# Reading an antibody interface on a bacterial acyl carrier protein

The starting design was an antibody Fv whose VH and VL domains both sat against a largely helical, acidic face of a bacterial acyl carrier protein. All structures and binding outcomes here were computed, and none was measured.

Target sequence: MAVTKDEVFKKVQAALVDALGVDEEEVTPEATMVGDLGAESIDFLDIVFKLEKGFGIEIPRKELAPEDILTNAEYVKDGKVTPAGITELKKRMPFVNFTKFEANPNVREFSNLLTVGDLCRYVEGKVGAV

Starting design: VH: QVQLQESGPGLVKPSETLSLTCTVSGFSVEIGSWHWVRQAPGKGLEWLGVIRSSGFTFYNTPFTSRLTISVDTSKNQFSLKLSSVTAADTAVYYCARMGGGDRDHWGQGTLVTVSS VL: EIVLTQSPDFQSVTPKEKVTITCRASQSVPYYLHWYQQKPDQSPKLLIKHHSQLQSGIPSRFSGSGSGTDFTLTINSLEAEDAATYYCQQFNELPLTFGQGTKLEIK

Modelled complex:
Amino acid sequence: MAVTKDEVFKKVQAALVDALGVDEEEVTPEATMVGDLGAESIDFLDIVFKLEKGFGIEIPRKELAPEDILTNAEYVKDGKVTPAGITELKKRMPFVNFTKFEANPNVREFSNLLTVGDLCRYVEGKVGAV
Amino acid sequence: QVQLQESGPGLVKPSETLSLTCTVSGFSVEIGSWHWVRQAPGKGLEWLGVIRSSGFTFYNTPFTSRLTISVDTSKNQFSLKLSSVTAADTAVYYCARMGGGDRDHWGQGTLVTVSS
Amino acid sequence: EIVLTQSPDFQSVTPKEKVTITCRASQSVPYYLHWYQQKPDQSPKLLIKHHSQLQSGIPSRFSGSGSGTDFTLTINSLEAEDAATYYCQQFNELPLTFGQGTKLEIK
Repeated sequence: MAVTKDEVFKKVQAALVDALGVDEEEVTPEATMVGDLGAESIDFLDIVFKLEKGFGIEIPRKELAPEDILTNAEYVKDGKVTPAGITELKKRMPFVNFTKFEANPNVREFSNLLTVGDLCRYVEGKVGAV
Repeated sequence: QVQLQESGPGLVKPSETLSLTCTVSGFSVEIGSWHWVRQAPGKGLEWLGVIRSSGFTFYNTPFTSRLTISVDTSKNQFSLKLSSVTAADTAVYYCARMGGGDRDHWGQGTLVTVSS
Repeated sequence: EIVLTQSPDFQSVTPKEKVTITCRASQSVPYYLHWYQQKPDQSPKLLIKHHSQLQSGIPSRFSGSGSGTDFTLTINSLEAEDAATYYCQQFNELPLTFGQGTKLEIK
């Protein structure tokens, strides 16, 4: 049986409730992982583990947490991500909508970028969800 | 309301194992990340390590050979064992839930003295 | 490992003054930089997360700013109860690390 998009969302939601201790109703497609749900860097390790086990997939850390880009002086100047950095982020994270971030690419605003919906789209791509 | 409370012996002899337990109430130890932090008298905060419900653990580099953090879900507790202690391990030990925002909770701390 | 260096180590301050504490990271910390307050004989209390997000119940005289490697905690119009030790802390990578602390005393 093919995994549906609704099944992906329900499993992702359950993983986030378990990892973060949030209420189910806080986990909406529009909720940001860091800004709204309060995920810290080590929470992503647990979230990734739960998703890998729950879906039988592999999730390279750099595809969800591009800290190597955000700490690289070639890609960040004066607290802002450079155009070259934006290009690398888009390559790394094609499942994310960068339109809002590009308008004000302040590194500290990166916490408002990755949403639950983005994470679901990532998983959907990995499992071929219909 | 979430509360964390450290318990264990306040005095430990050199070369023995320091053993502490953190009792969690108002929240399940199976959710989130659970930390140990210590503070020697008059000194700064030193992070020791973390455990998560997934079984993930990570110990700060100086402690990798001596530190064990474990969880007992039946008692809603997590614990610390630090082997081969010396006077340098005398400190106030804190258990903490760190998750940002309203999810940041610390125990009151317990002083452990390492002395003959 | 990310080393956090605070400045100053100690400051004696007069009530109503503006106080600035800095934290410099050995590597860039994009947004997981936090500030804690610790009063004598108490556990640490989270003041600010993600370099500038003031926590619920914390007076508005506290603020955080900065990015990259340079971060600042500011106390506008210091009050007597603000006498404490302040720590910056990074959650960007394991091991988690704290700055060495900045002790504020009232003159």

Numbering runs sequentially along each chain, not by an antibody scheme. Binder residues carry a VH or VL label, and unlabelled residues belong to the target.

VH Arg52 formed salt bridges with Asp43 and Asp46, while VH Ser54 hydrogen-bonded to Asp46 and lay against Phe49. VH Arg103 reached the backbone of Leu20 and Leu37. VL Tyr32, VL His34 and VL Phe91 gathered around Glu40, VL Pro30 rested on Leu70 and Thr71, and VL Tyr31 covered Val34, Phe110 and Ser111.

## Around Glu40 and Asp46

Step 1 combined VH G99N + G100R with VL Y32H + H50S, and it ranked worse than the start. The CDR-H3 glycines and VL His50 had only grazed Glu40, whereas VL Tyr32 had pressed against it and hydrogen-bonded to the Ala39 backbone. The variant could not be placed reliably, so crowding near Glu40 and loss of the tyrosine's contacts are only possible explanations.

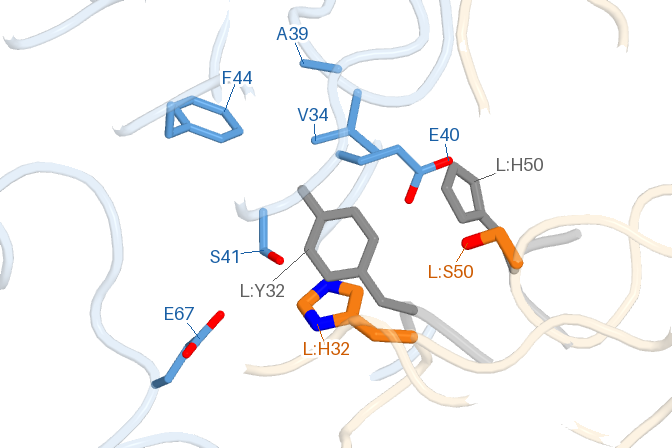
VL Y32H + H50S is overlaid on the earlier pose near Val34, Ala39 and Glu40, with old side chains gray, new ones orange and target residues blue. Throughout, dashed lines are the polar contacts of just the one model drawn; the discussion ignores those that don't recur across predictions.

With VH S53N in step 2, predicted affinity fell. This CDR-H2 serine had been at the fringe of Asp46 and Lys50. No dependable pose emerged for the asparagine, which left the result unexplained.

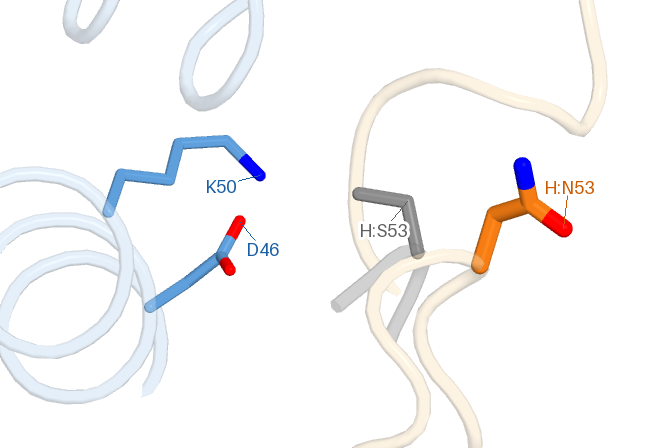
VH S53N is shown beside Asp46 and Lys50.

Step 3, VH S53D + VL Y32R, was less likely to bind, by the model. Aspartate may have been repelled by Asp46, and arginine removed the aromatic ring that had met Val34, Glu40 and Ser41. The binding geometry was uncertain, and neither edit could be singled out.

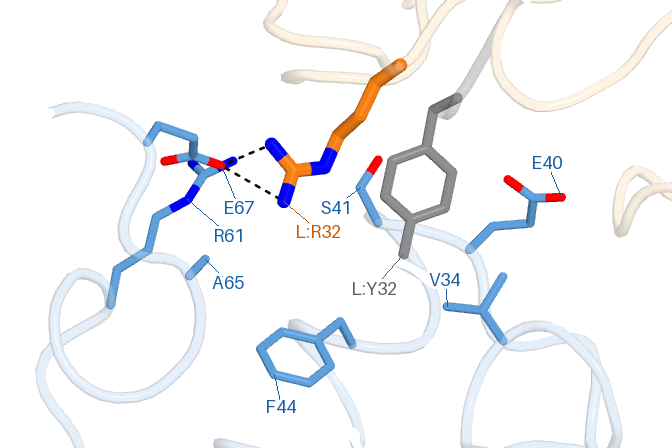
VL Y32R is shown with Val34, Glu40, Ser41 and Glu67.

Step 4 joined VH I31Y to VL P30I + H34Y + H50D, with a negative predicted effect. VH Ile31 had only skimmed the Asp18 region, and VL Pro30 had met Leu70 and Thr71. The other edits replaced a hydrogen-bond partner of Glu40 and put an acid near it. That seems unfavorable, but there was no trustworthy pose to check it against.

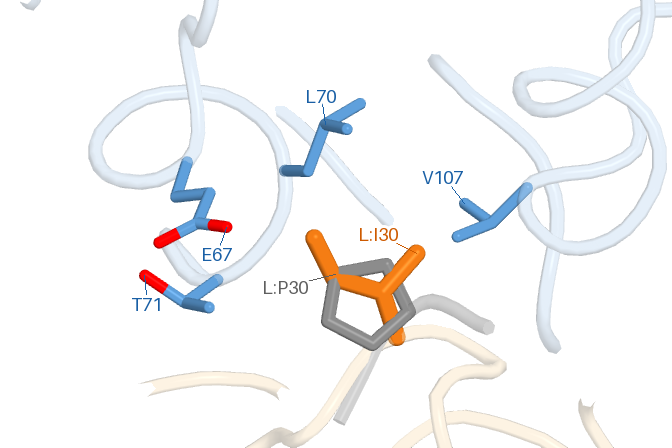
VL P30I is overlaid on the earlier pose near Glu67, Leu70 and Thr71.

## Ser41 and the stretch around Leu20

VL N92Y, in step 5, was expected to give a weaker binder. The CDR-L3 asparagine had lightly brushed Ser41 and Glu67. A bulky ring may not have fitted there, although its placement remained unresolved.

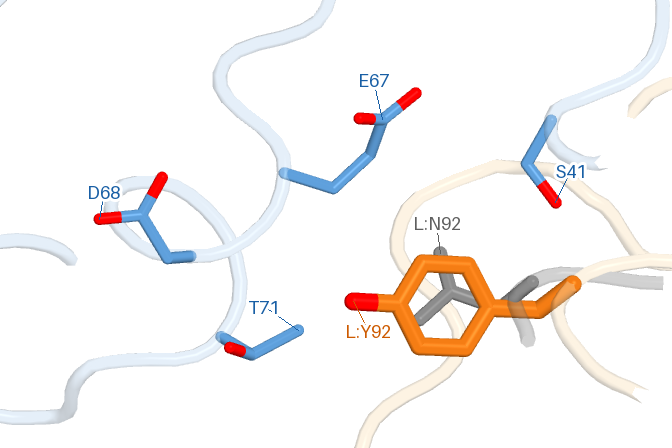
VL N92Y is shown near Ser41, Glu67 and Asp68.

Step 6 tried VH F56Y + R103L and ranked worse, leaving the start as the running best. VH Phe56 had made only marginal contact with Leu45. In CDR-H3, a leucine side chain could not reproduce arginine's hydrogen bonds to the Leu20 and Leu37 backbone. This is a plausible cost, though the edits came together and gave no reliable pose.

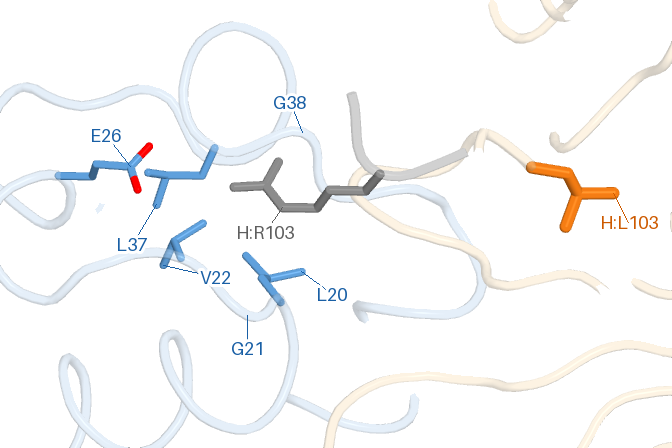
VH R103L is overlaid on the earlier pose near Leu20, Glu26 and Leu37.

In step 7, VH G32F raised predicted affinity sharply and became the running best. The CDR-H1 glycine had scarcely reached Asp18 and Ala19. Phenylalanine lay across Ala19, Leu20 and Gly21, and its backbone hydrogen-bonded to that of Asp18. Elsewhere, VH Ile31 met Asp18, VH Ser53 bonded to Lys50 and VL His50 met Gly38, while VL Phe91 lost its backbone bond to Ser41. Such scattered changes suggest that the whole Fv had settled differently.

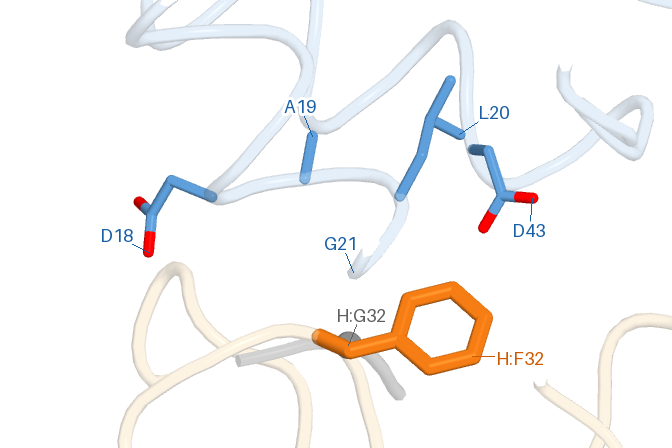
VH G32F is shown with Asp18, Ala19, Leu20 and Gly21.

## From Ile42 to Phe49, and the Arg108 patch

Step 8, VH R52L + VL H51I, ranked better, and both edits were carried forward. Leucine kept the contacts with Ile42 and Asp46 but gave up the salt bridge to Asp46, which gained hydrogen bonds from VH Ser53 and the VH Ser54 backbone. In CDR-L2, isoleucine took over histidine's contact with Arg108, and VL His50 left Gly38. The new hydrogen bonds may have compensated for the lost charge pair, but neither edit was tested alone.

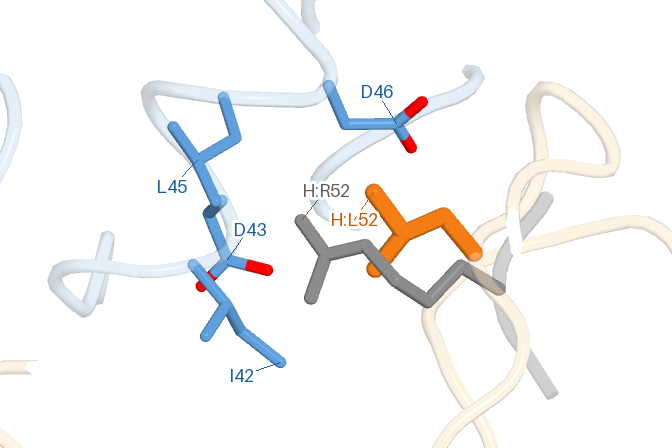
VH R52L is shown beside Ile42, Asp43 and Asp46.

VL I51V + F91P left predicted affinity about level in step 9 and was not kept. The shorter valine drew back from Arg108, and proline retained only faint contact with Glu40, Ser41 and Ile42. VH Ser53 also lost its bond to Lys50. Either these contacts contributed little or something offset their loss.

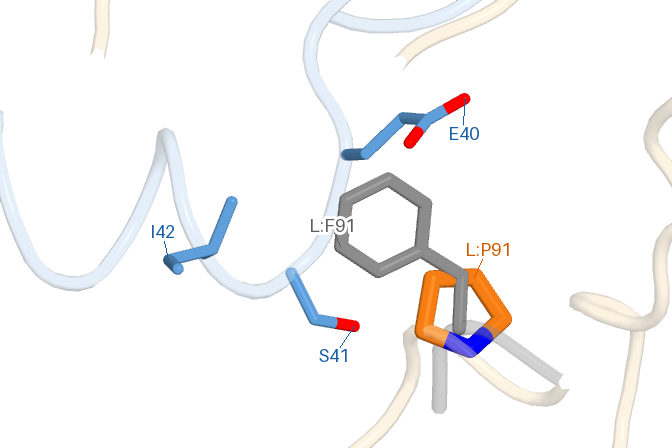
VL F91P is shown with Glu40, Ser41 and Ile42.

Step 10 paired VH S54R + VL Y31M, and predicted affinity fell steeply. Arginine still touched Phe49, but the serine's side-chain and backbone bonds to Asp46 disappeared. Asp46 also lost its contact with VH Leu52 and its bond to the VH Ser53 backbone. In CDR-L1, methionine held Phe110 and Ser111 but no longer reached Arg108. Disruption around Asp46 is a likely cause, though removing the tyrosine may have contributed.

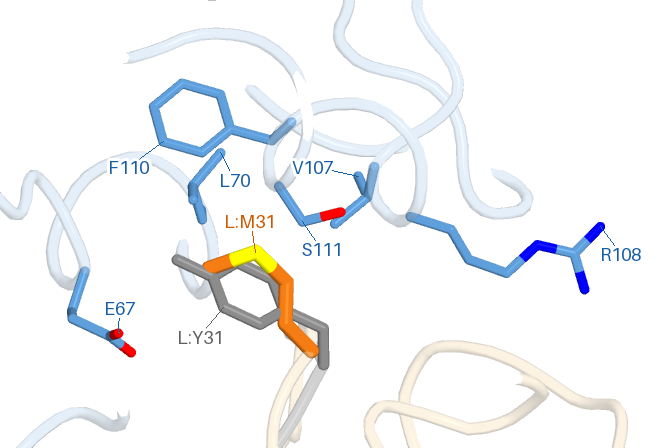
VL Y31M is shown near Arg108, Phe110 and Ser111.

Step 11, VH F56R, ranked about the same as the running best and was set aside. Arginine lay against Phe49 as phenylalanine had, suggesting that its long aliphatic stem could stand in for the ring in this part of CDR-H2.

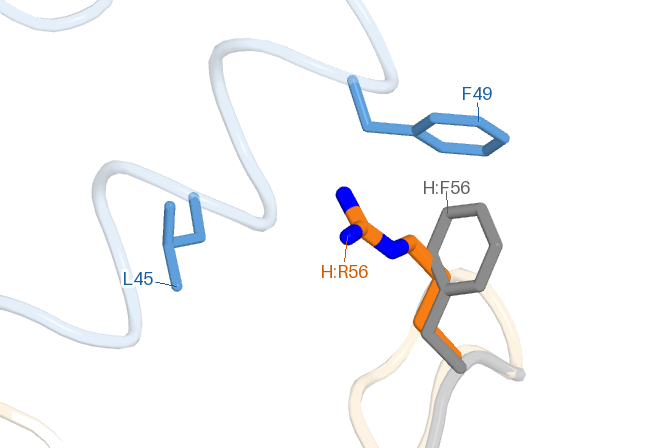
VH F56R is shown beside Leu45 and Phe49.

The predicted effect of VL F91G in step 12 was positive, and the edit joined the running best. In the step 8 design, this CDR-L3 phenylalanine had contacted Glu40 and Ile42 and again bonded to Ser41 through its backbone. Glycine merely brushed Ser41, so the contacts do not explain the gain. Added backbone freedom might, since the proline variant also shed the aromatic ring without improving, albeit alongside another edit.

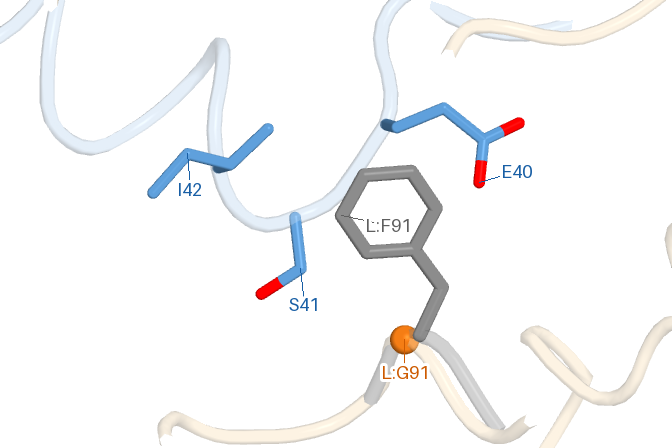
VL F91G is shown near Glu40, Ser41 and Ile42.

## Asp18, Lys50 and the Leu70 edge

Step 13 repeated VH S53N on the running best, where it was predicted to be neutral and was not retained. Asparagine preserved the bond to the Asp18 backbone and its own backbone bond to Asp46. It traded serine's side-chain bond to Asp46 for one to Lys50 and nestled against Asp18 and Lys50. The same edit had ranked worse in step 2, so its effect depended on the surrounding design.

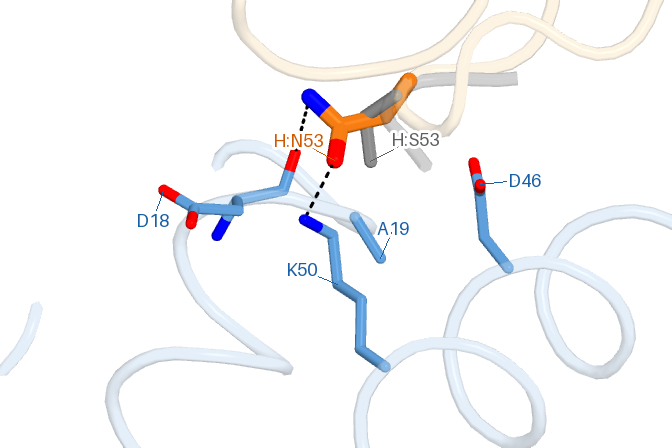
VH S53N is shown among Asp18, Ala19, Asp46 and Lys50.

In step 14, VH S53Y left the ranking essentially unchanged, and serine stayed. Tyrosine touched Asp18, Asp46 and Lys50 and hydrogen-bonded to Lys50, but of serine's bonds it kept only the backbone one to Asp46. Further contacts appeared, including a salt bridge from VH Arg103 to Glu26, with no net predicted benefit.

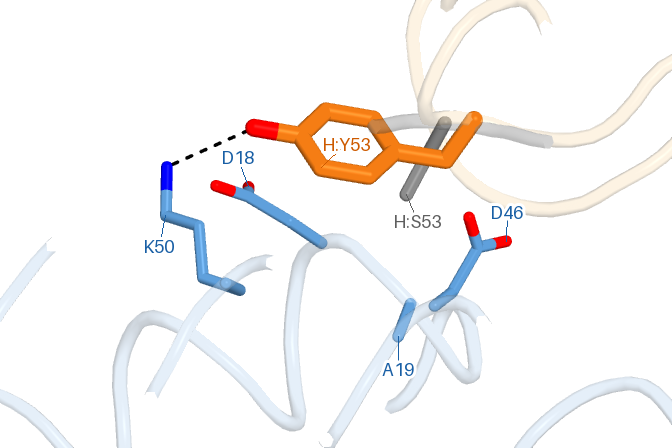
VH S53Y is shown among Asp18, Ala19, Asp46 and Lys50.

Step 15 combined VH I31R + F32G + F56M with VL P30I, was expected to be a stronger binder, and became the running best. VH Arg31 reached Val17 as well as Asp18. VH Gly32 gave up the ring's contacts with Leu20 and Gly21 but kept the backbone bond to Asp18. VH Met56 remained on Phe49, and VL Ile30 added Glu67 to Leu70 and Thr71.

Meanwhile, VH Arg97 bonded to the Gly21 backbone, VH Arg103 gained Val22 and a salt bridge to Glu26, and VL Tyr32 lost its bond to Ala39. No single edit can take the credit, but the phenylalanine from step 7 was evidently dispensable in this combination.

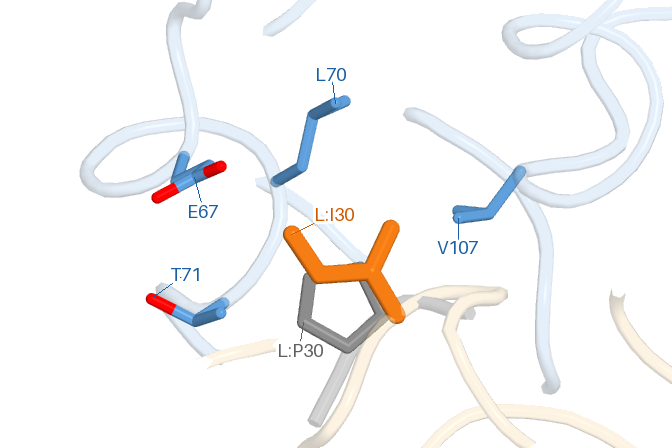
VL P30I is shown with Glu67, Leu70, Thr71 and Val107.

## The whole interface

The step 15 design was the overall best, with a confidently predicted interface, and it ranked far better than the start. It carried VH I31R + R52L + F56M and VL P30I + H51I + F91G.

Final design: VH: QVQLQESGPGLVKPSETLSLTCTVSGFSVERGSWHWVRQAPGKGLEWLGVILSSGMTFYNTPFTSRLTISVDTSKNQFSLKLSSVTAADTAVYYCARMGGGDRDHWGQGTLVTVSS VL: EIVLTQSPDFQSVTPKEKVTITCRASQSVIYYLHWYQQKPDQSPKLLIKHISQLQSGIPSRFSGSGSGTDFTLTINSLEAEDAATYYCQQGNELPLTFGQGTKLEIK

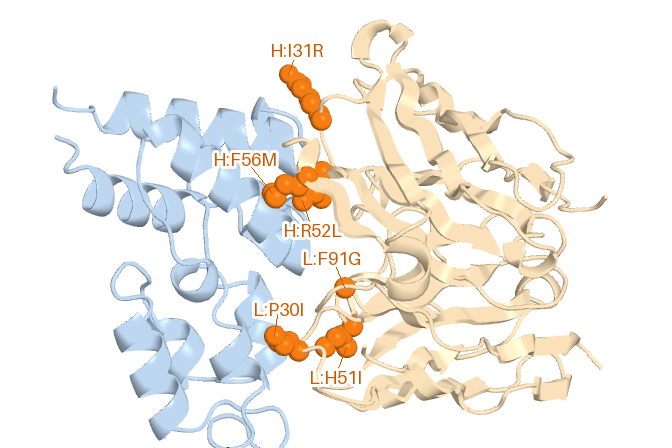
The final complex is shown with the target pale blue, the binder pale orange and side chains that differ from the start as orange spheres.

The predictions favor a CDR-H2 that surrounds Asp46 with hydrogen bonds, using a small polar serine at VH 54 alongside leucine at VH 52. In that setting, VH 53 accepted serine, asparagine or tyrosine, and VH 56 accepted aromatic or long side chains against Phe49. The favored design also held Asp18 through the VH 32 backbone and used arginines at VH 97 and VH 103 to reach Gly21 and Glu26.

On VL, the predictions favor hydrophobic or aromatic side chains at positions 30, 31 and 51, facing Leu70, Phe110 and Arg108, and glycine at position 91. Glu40 was served by VL Tyr32 and by the polar or basic VL His34, VL Lys49 and VL His50.

They argue against tyrosine at VL 92, at least in the starting design. More tentatively, because these edits came in combinations, they discourage bulk at VH 54, removal of VH Arg103, and replacement of the VL tyrosines at 31 and 32 or the VL histidines beside Glu40.